Student: What is the target, and where does the binder sit?

Tutor: It is a DUF3892 domain-containing protein. An antibody Fv covers its N-terminus, neighbouring strands and loops, and part of a helix. All structures and binding effects here are computed, not measured.

Student: The target sequence is: MSERKQISCINKNDRSSAYERIASVGGTHNGLRWKLSLSTAILAIENKTSSFYTSVGGHVRNVIVSTRNGVKYLKTEADHDTPDNLLSLPECP

The starting antibody is: VH: EVQLQQSGAELVRPGASVKLSCKASGYTFTDGPLHWVKQTPVHGLEWIGAINPENGSTVYNQKFKGKATLTADISSTTAYMELRSLTSEDSAVYFCISIPPNQGPRYWGQGTTLTVSS VL: DIVMTQSPSSLAVSAGEKVTLSCKSSQSLLQPGSDENDLAWYQQKPGLSPTLLIYWASNRESGVPDRFTGSGSGTDFTLTITSVQAEDLAVYYCKQYYKLYTFGGGTKLEIK

Backbone model:
């Protein structure tokens, strides 16, 4: 089953380029708190076991996998290249 | 290969409690939630609740609040469901279900038959 | 709570026939910002655990024969089996996963 989950928080590492700064993504889905490493979230999208979106100011944006210099990362469809919309989310607890 | 091995059939008396187990293997236990489902001929399939093993958070179908309690033990990769104050209405087959985030299909245990009789 | 209603409750058909199973939800299952609906179909063969056939209303799970087709949107959904085979003897359940989780009552398919 492929559930659509809102990403409402991230955990950042303290360095790396913007393309590598997100360590984890998380949120609440059907009352259950969840958090995944970046690599697991990427695999979930690629294997169609989950899809993710953000909802900020009433604007829903799909989260997609992108590649830069051979390295996969997450961004919203609204981002040009750097994942600025995801990077603006609060830290996960 | 993902596997969910459930505990064996139970025959219990009304008013007792029972604790059913679901042993998971073949994936990282803390990466995905475990769900429990009840099946009877009368009501078909009913979702009971879910647990996130990583942090112990739970969510329940309102119908089963007070009846079911979900727990998980990370060290043994085992989820548990305790059913309390048993009545004949609790006689059913109970399934555990894993939803690993980086795996294809949702996986179902083989089911545990619970019979509550006097 | 989202109520799921399946019809018919049972049917019997000859091998090779086409069957259409209905599933209706009490409210829309279409997620915001997506064209996919949070509706799944499960097959439960006698004595076995249910298995996933279809997710997002129309996406076939890996390994499921292409004679199984899911369709519909919003509140009205259909599972179509073209050229039913003897091994398709099962109860078929729809399930919504838009808000919590609710199964339909099931449709029992028998092969004459």
């Amino acid at each position: 089953m492929s559930e659509r989950k809102q990403i409402s928080c991230i955990n950042k590492n303290d360095r790396s380029s913007a393309y590598e700064r997100i360590a984890s993504v998380g949120g609440t889905h059907n009352g259950l708190r969840w958090k995944l490493s970046l690599s697991t979230a990427i695999l979930a999208i690629e294997n169609k076991t989950s899809s993710f979106y953000t909802s900020v100011g009433g604007h829903v944006r799909n989260v997609i996998v992108s590649t830069r210099n051979g390295v996969k990362y997450l961004k919203t469809e609204a981002d040009h290249d750097t994942p600025d919309n995801l990077l603006s989310l609060p830290e996960c607890p | 290969e993902v596997q969910l091995q459930q505990s064996g059939a139970e025959l219990v008396r009304p008013g007792a409690s029972v604790k059913l187990s679901c042993k998971a293997s073949g994936y990282t236990f803390t990466d995905g939630p475990l769900h429990w489902v009840k099946q009877t001929p009368v009501h078909g399939l009913e979702w009971i609740g879910a647990i996130n093993p990583e942090n112990g958070s739970t969510v329940y179908n309102q119908k089963f609040k007070g009846k079911a309690t979900l727990t998980a033990d990370i060290s043994s990769t085992t989820a548990y469901m305790e059913l309390r104050s048993l009545t004949s209405e609790d006689s059913a087959v109970y399934f555990c279900i894993s939803i690993p985030p980086n795996q294809g299909p949702r996986y179902w245990g083989q089911g545990t038959t619970l019979t509550v009789s006097s | 709570d989202i109520v799921m209603t399946q019809s018919p409750s049972s049917l019997a058909v000859s091998a090779g026939e086409k069957v259409t199973l209905s599933c209706k939800s009490s409210q829309s299952l279409l997620q915001p910002g997506s064209d996919e609906n949070d509706l799944a179909w499960y097959q439960q063969k006698p004595g076995l655990s249910p298995t996933l056939l279809i997710y997002w209303a129309s996406n076939r799970e890996s390994g499921v024969p292409d004679r199984f087709t899911g369709s519909g949107s919003g509140t009205d959904f259909t599972l179509t089996i073209t050229s039913v085979q003897a091994e398709d003897l099962a109860v078929y359940y729809c399930k919504q996963y838009y808000k919590l989780y609710t199964f339909g009552g099931g449709t029992k398919l028998e092969i004459k």

Tutor: Numbering is sequential along each chain. Antibody residues are marked heavy or light; all others are the target's. Each step edits the best design so far, the template.

Student: The first step is heavy Gly104→Thr + light Tyr55→Arg + light Tyr97→Trp + light Leu100→Ile. In order, the old residues graze Thr49, touch Ser2, cover Met1 through Glu3, and hold Asn30. Is this a stronger binder?

Tutor: No, it's predicted to be far weaker. No reliable pose emerges, so contacts cannot explain why.

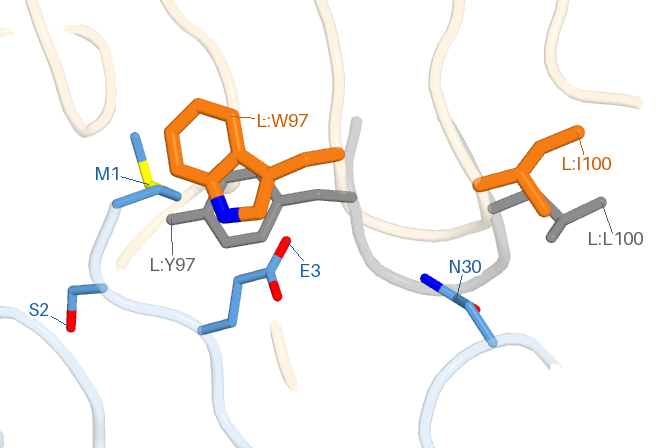
Light Tyr97→Trp + light Leu100→Ile by Met1, Ser2, Glu3 and Asn30, with old side chains gray, new ones orange and target residues blue. Throughout, dashed lines are the polar contacts of just the one model drawn; only those that persist from model to model count as bonds in the text.

Student: Light Leu100 rests against Asn30 and hydrogen-bonds to it through the backbone. What's the effect of light Leu100→Phe?

Tutor: Positive, by prediction, so it enters the template. Both contacts persist, and heavy Ser57 gains a hydrogen bond to Arg33's backbone. The flat ring may fit Asn30 better.

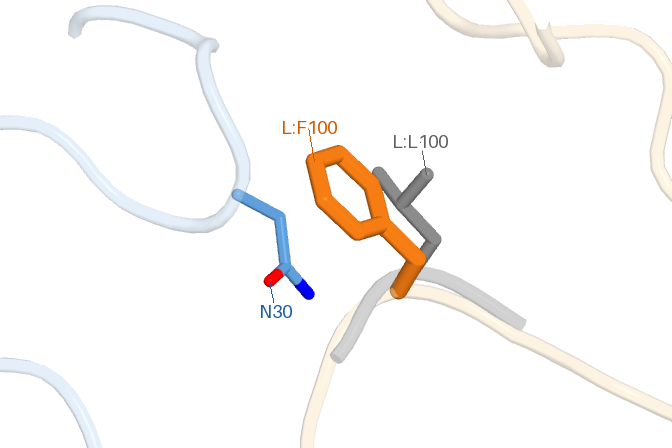
Light Leu100→Phe beside Asn30.

Student: Heavy Asn102 touches Thr40 and Leu43 and bonds to Asn47; heavy Asp31 grazes Leu36, and heavy Gln103 Thr49. Does heavy Asp31→Tyr + heavy Asn102→Lys + heavy Gln103→Asn + light Phe100→Leu damage binding?

Tutor: It does; predicted binding suffers badly, and the pose is uncertain. Undoing the phenylalanine and putting lysine against the helix are both suspects.

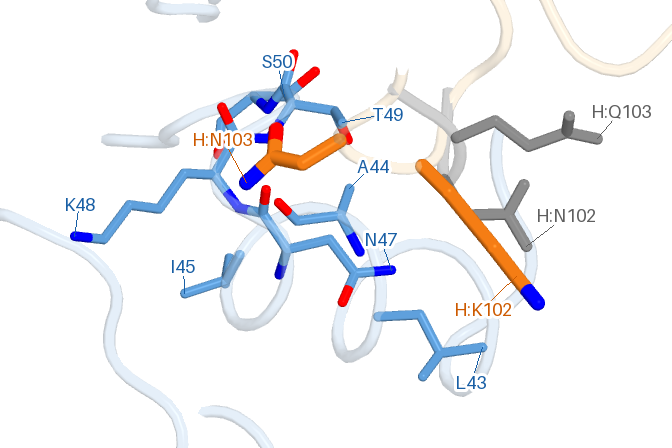
Heavy Asn102→Lys + heavy Gln103→Asn, overlaid on the template's pose near Leu43, Asn47 and Thr49.

Student: Heavy Ile51 only skims Leu32, as heavy Gln103 does Thr49. How does heavy Ile51→Thr + heavy Gln103→Arg change affinity?

Tutor: It is predicted to raise it, and both edits are kept. Neither new residue makes much contact. Heavy Asn55 gains a hydrogen bond to Arg33's backbone while packing on Leu36 and Leu43 is lost, so the benefit may be indirect.

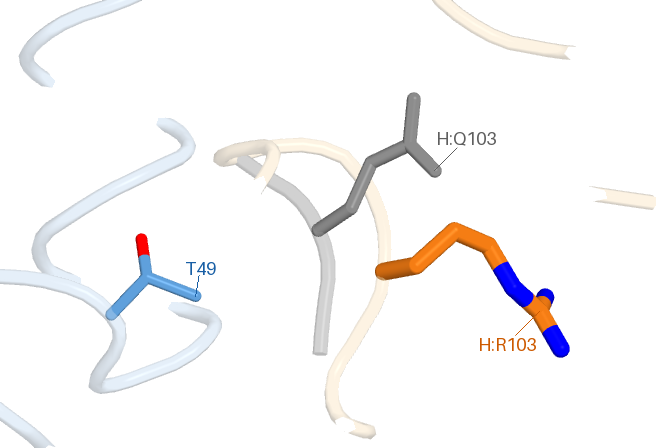
Heavy Gln103→Arg near Thr49.

Student: Next is heavy Pro33→Ile + heavy Ile99→Phe + heavy Pro100→Val + light Phe100→Leu. The originals contact Leu32, Met1, Thr49 (faintly) and Asn30. Does it bind more poorly, as my colleague thinks?

Tutor: Yes, far more poorly in the prediction. The Asn30 contacts survive, but those with Leu32 and Met1 fade, and heavy Val100 has no stable partner. The prolines may have been shaping their loops.

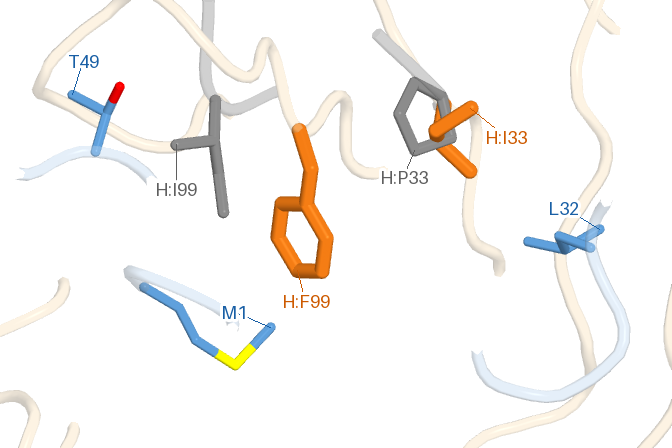
Heavy Ile99→Phe + heavy Pro33→Ile with Met1, Leu32 and Thr49.

Student: Heavy Arg106 lies against Met1 and hydrogen-bonds to the backbones of Met1 and Lys48. Is heavy Arg106→Leu likely to reinforce the interaction?

Tutor: No, it is expected to leave it as is, and the template stands. Leucine still packs against Met1, suggesting that those hydrogen bonds add little in this template.

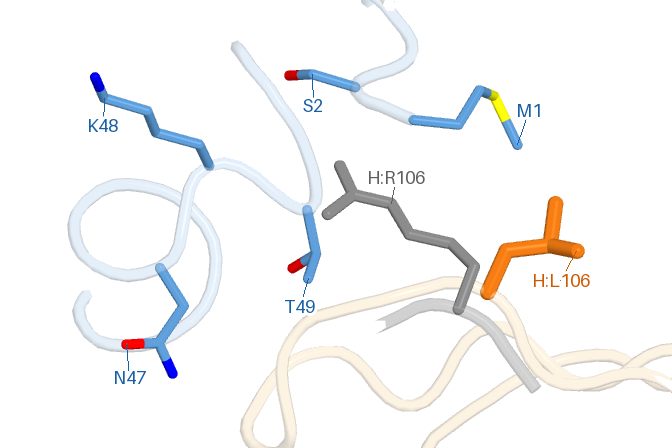
Heavy Arg106→Leu near Met1 and Lys48.

Student: Heavy Pro101 sits on Thr40 and Ala44, with a backbone bond to Asn47. Is the heavy Pro101→Glu variant a stronger binder?

Tutor: No, it's predicted to bind about as well, so proline stays. Glutamate forms a salt bridge with Lys5, touches Leu36, and hydrogen-bonds to Ser50 and, through its backbone, Thr49. Losing proline's contacts and stripping water from a charge may cancel those gains.

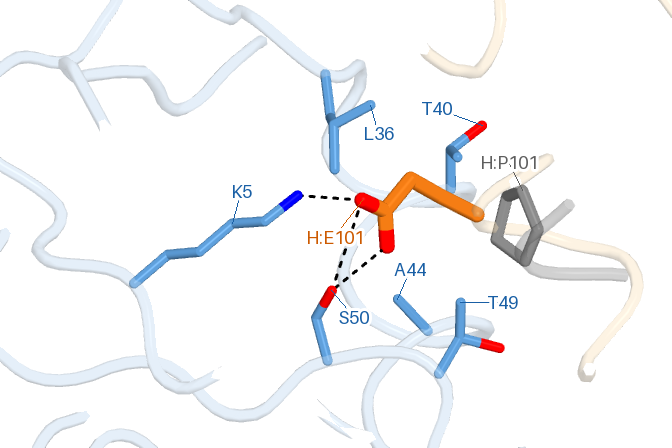
Heavy Pro101→Glu among Lys5, Leu36, Thr49 and Ser50.

Student: Light Gly33 hardly reaches Arg4 and Asn62. What does light Gly33→Thr do to binding?

Tutor: Neutral is the prediction, so it isn't kept. Threonine hydrogen-bonds to Arg4 and touches Val60, but these apparently peripheral contacts bring no clear benefit.

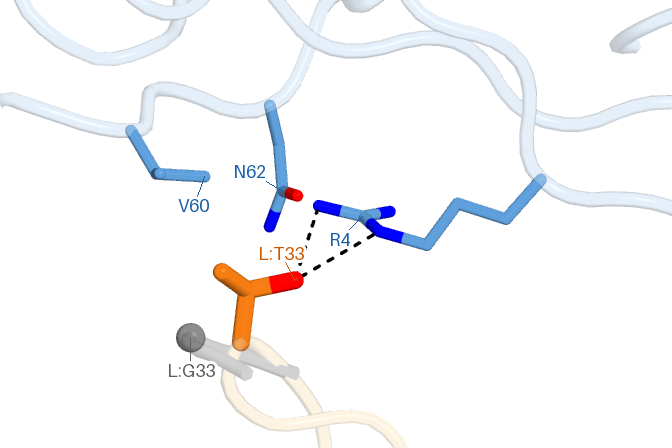
Light Gly33→Thr with Arg4, Val60 and Asn62.

Student: Assess whether heavy Pro100→Val + light Pro32→Val + light Asp38→Glu + light Tyr101→Phe damages binding. The first three make glancing contacts, while the tyrosine touches Met1 and hydrogen-bonds to Glu3 and Asn30.

Tutor: It does; modelled binding suffers greatly. Light Val32 and light Glu38 gain bonds to Arg4, but phenylalanine, lacking the hydroxyl, loses both of tyrosine's. That is a plausible cause, although heavy Pro100 is also replaced again.

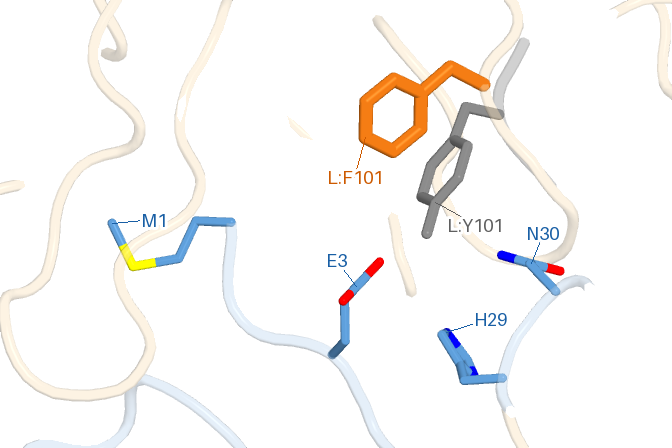
Light Tyr101→Phe beside Met1, Glu3 and Asn30.

Student: Heavy Glu54 just brushes Lys35. How does heavy Glu54→Pro change affinity?

Tutor: Predicted affinity is about unchanged, and the template stays. Proline makes no lasting contact, so the glutamate's attraction to Lys35 probably matters little.

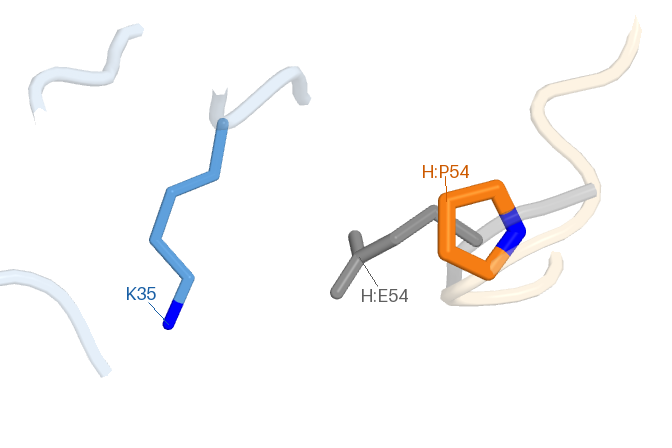
Heavy Glu54→Pro near Lys35.

Student: Consider heavy Pro101→Glu + heavy Pro105→Arg + light Asn59→Thr + light Glu61→Tyr. Only heavy Pro101 has steady contacts, along the helix. Is my colleague right to expect poorer binding?

Tutor: No, it's predicted to bind more strongly and becomes the template. Glutamate again reaches Lys5, Leu36, Thr49 and Ser50, and heavy Gly104 gains a backbone bond to Thr49. Since glutamate alone is neutral, the other edits presumably contribute without steady contacts, perhaps through loop shape.

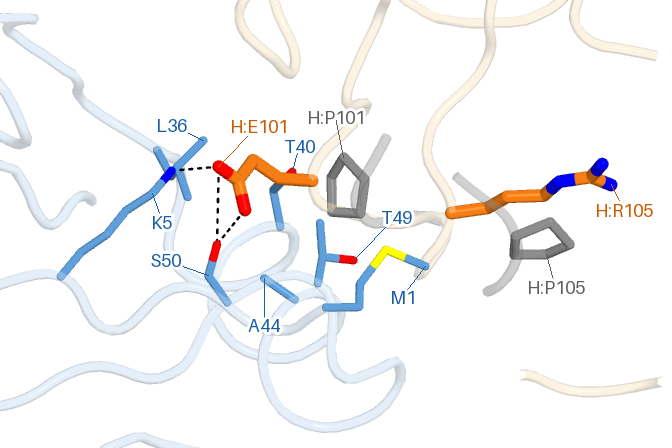
Heavy Pro101→Glu + heavy Pro105→Arg with Lys5, Thr49 and Ser50.

Student: Is heavy Ser57→Gly + heavy Glu101→Ile + heavy Arg105→Lys + light Tyr101→Phe likely to reinforce the interaction? The serine bonds to Arg33, the glutamate to Lys5 and Ser50, and the tyrosine to Glu3 and Asn30; the arginine has no steady partner.

Tutor: No, it is expected to undermine it severely. All those bonds vanish, though isoleucine retains Leu36 and Thr49. Losing several polar anchors together probably explains it.

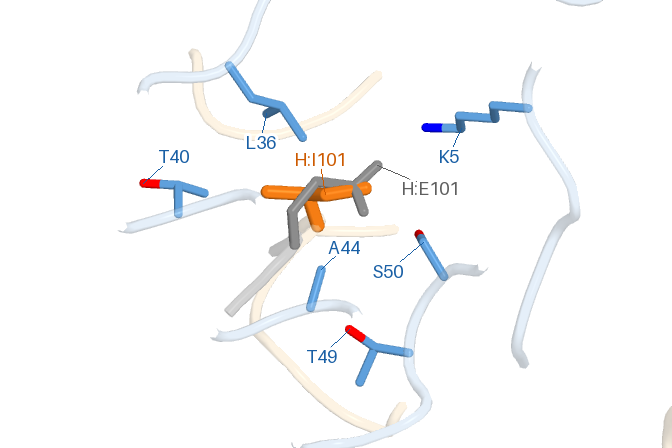
Heavy Glu101→Ile among Lys5, Leu36 and Ser50.

Student: Light Tyr97 now only skims Met1 through Glu3, and heavy Arg105 remains unengaged. Is heavy Arg105→Glu + light Tyr97→Phe a stronger binder?

Tutor: No, it's computed to be weaker. Phenylalanine packs against Met1, and the backbone bond to Thr49 moves from heavy Gly104 to heavy Arg103. Reversing the charge may shift that loop, but the missing hydroxyl could also matter.

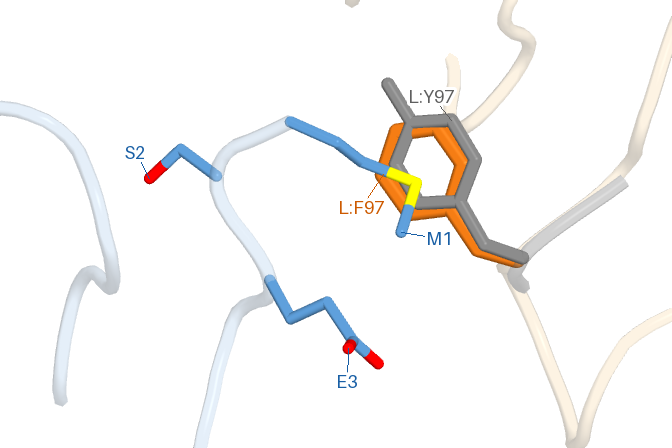
Light Tyr97→Phe by Met1, Ser2 and Glu3.

Student: Heavy Asn55 bonds to Arg33, heavy Arg103 grazes Asn47 and Thr49, heavy Arg106 holds Met1 and now pairs with Glu3, and light Trp56 covers Ser2. What's the effect of heavy Asn55→Asp + heavy Arg103→Phe + heavy Arg106→Pro + light Trp56→Thr?

Tutor: Strongly negative, by prediction. Proline and threonine lose touch with the N-terminus, and neither heavy Asp55 nor heavy Ser57 bonds to Arg33. Aspartate's side chain cannot donate a hydrogen bond as asparagine's does, which may contribute.

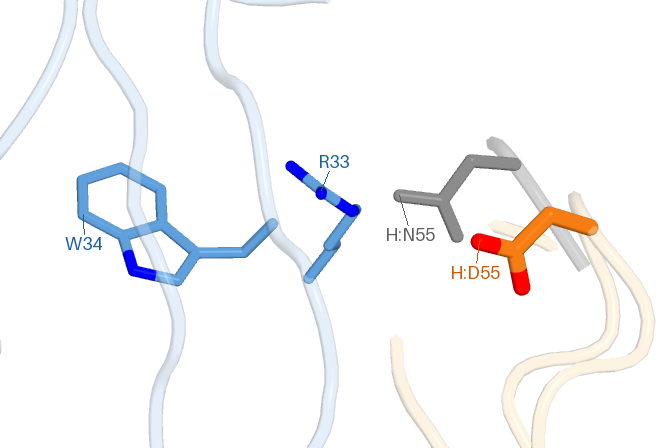
Heavy Asn55→Asp beside Arg33 and Trp34.

Student: Does heavy Asp31→Glu + heavy Thr51→Tyr + heavy Arg103→Gln + heavy Gly104→Asn damage binding? Apart from glycine's backbone bond to Thr49, the old contacts are faint.

Tutor: It does; predicted binding suffers. Yet glutamine and asparagine both make backbone bonds to Thr49, and asparagine touches Lys48. The contacts don't explain the loss.

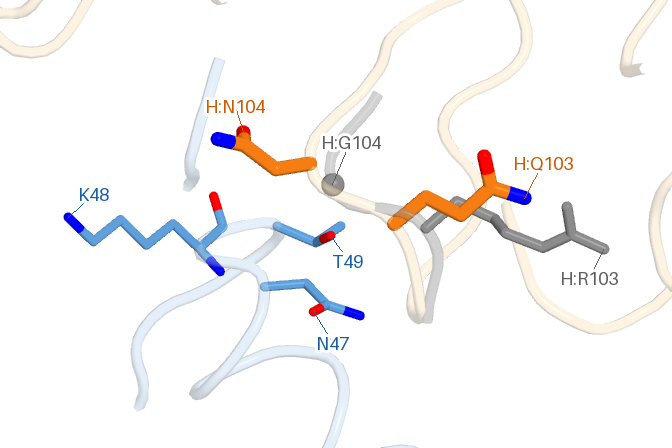
Heavy Gly104→Asn + heavy Arg103→Gln near Asn47, Lys48 and Thr49.

Student: Heavy Thr58 brushes Gly31 and Leu32, while heavy Arg106 grips Met1 and Glu3. How does heavy Thr58→Met + heavy Arg106→His change affinity?

Tutor: It is expected to lower it. Methionine stays marginal; histidine still touches Met1 but loses the hydrogen bond and the Glu3 salt bridge. That bridge is absent from the earlier template that tolerates leucine, which may explain the difference.

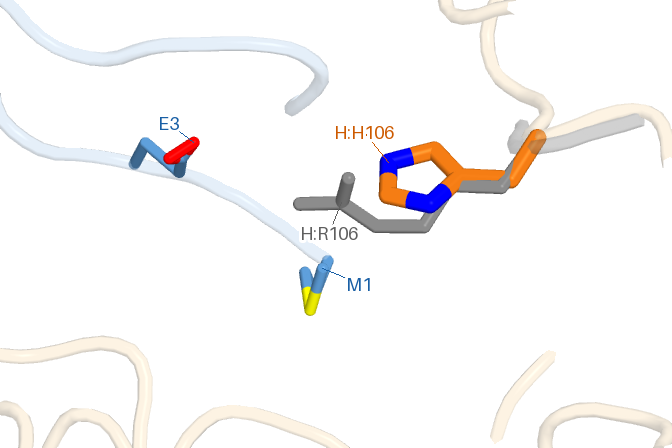
Heavy Arg106→His with Met1 and Glu3.

Student: Take heavy Glu54→Ser + heavy Arg103→Phe + heavy Gly104→Ser + light Lys99→Gln. The glycine bonds to Thr49; the others graze Lys35, Asn47 and Thr49, and Asn30. Does it bind more poorly, as my colleague thinks?

Tutor: Yes, the prediction agrees. The Thr49 bond passes to heavy Phe103. Every variant replacing heavy Gly104 fares worse, hinting that the loop needs its flexibility, though none isolates it.

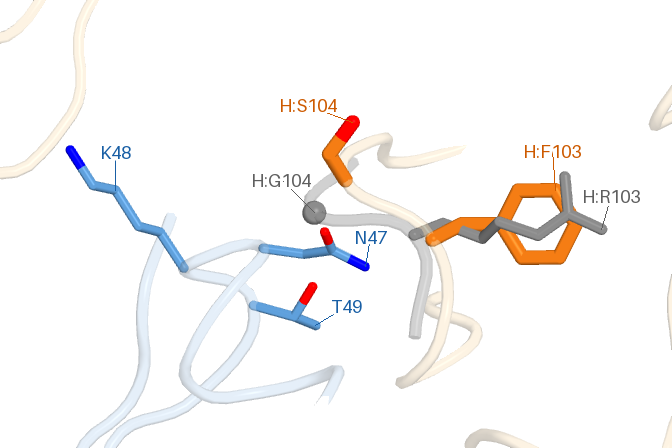
Heavy Gly104→Ser + heavy Arg103→Phe by Asn47, Lys48 and Thr49.

Student: Which design is best overall?

Tutor: The template carrying heavy Ile51→Thr + heavy Pro101→Glu + heavy Gln103→Arg + heavy Pro105→Arg + light Asn59→Thr + light Glu61→Tyr + light Leu100→Phe. It is predicted to bind far better than the start, with a confidently modelled interface.

Its sequence is: VH: EVQLQQSGAELVRPGASVKLSCKASGYTFTDGPLHWVKQTPVHGLEWIGATNPENGSTVYNQKFKGKATLTADISSTTAYMELRSLTSEDSAVYFCISIPENRGRRYWGQGTTLTVSS VL: DIVMTQSPSSLAVSAGEKVTLSCKSSQSLLQPGSDENDLAWYQQKPGLSPTLLIYWASTRYSGVPDRFTGSGSGTDFTLTITSVQAEDLAVYYCKQYYKFYTFGGGTKLEIK

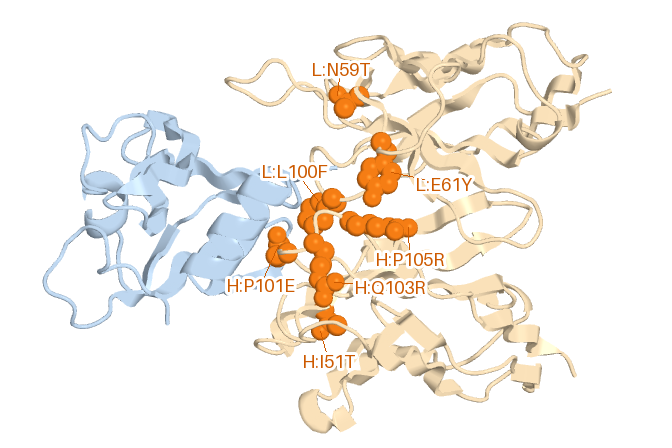
The final complex, with the target pale blue, the binder pale orange and changed side chains as orange spheres.

Student: So what does this target want from a binder?

Tutor: The predictions favor small, neutral hydrogen-bonding side chains along Arg33's backbone, supplied by heavy Asn52, heavy Asn55 and heavy Ser57, with heavy Val59 against Leu32. Around the helix, they favor heavy Asn102 at Leu43 and Asn47, heavy Gly104 at Thr49, and, together with its companion edits, acidic heavy Glu101 facing Lys5. Near the N-terminus, they favor basic heavy Arg106 at Met1 and Glu3, aromatic light Trp56 on Ser2 and light Phe100 on Asn30, and light Tyr101 with its hydroxyl intact.

They disfavor combinations that strip those polar groups or replace heavy Pro33, heavy Pro100 or heavy Gly104, though individual blame is uncertain. Extra contacts alone do not guarantee better predicted binding.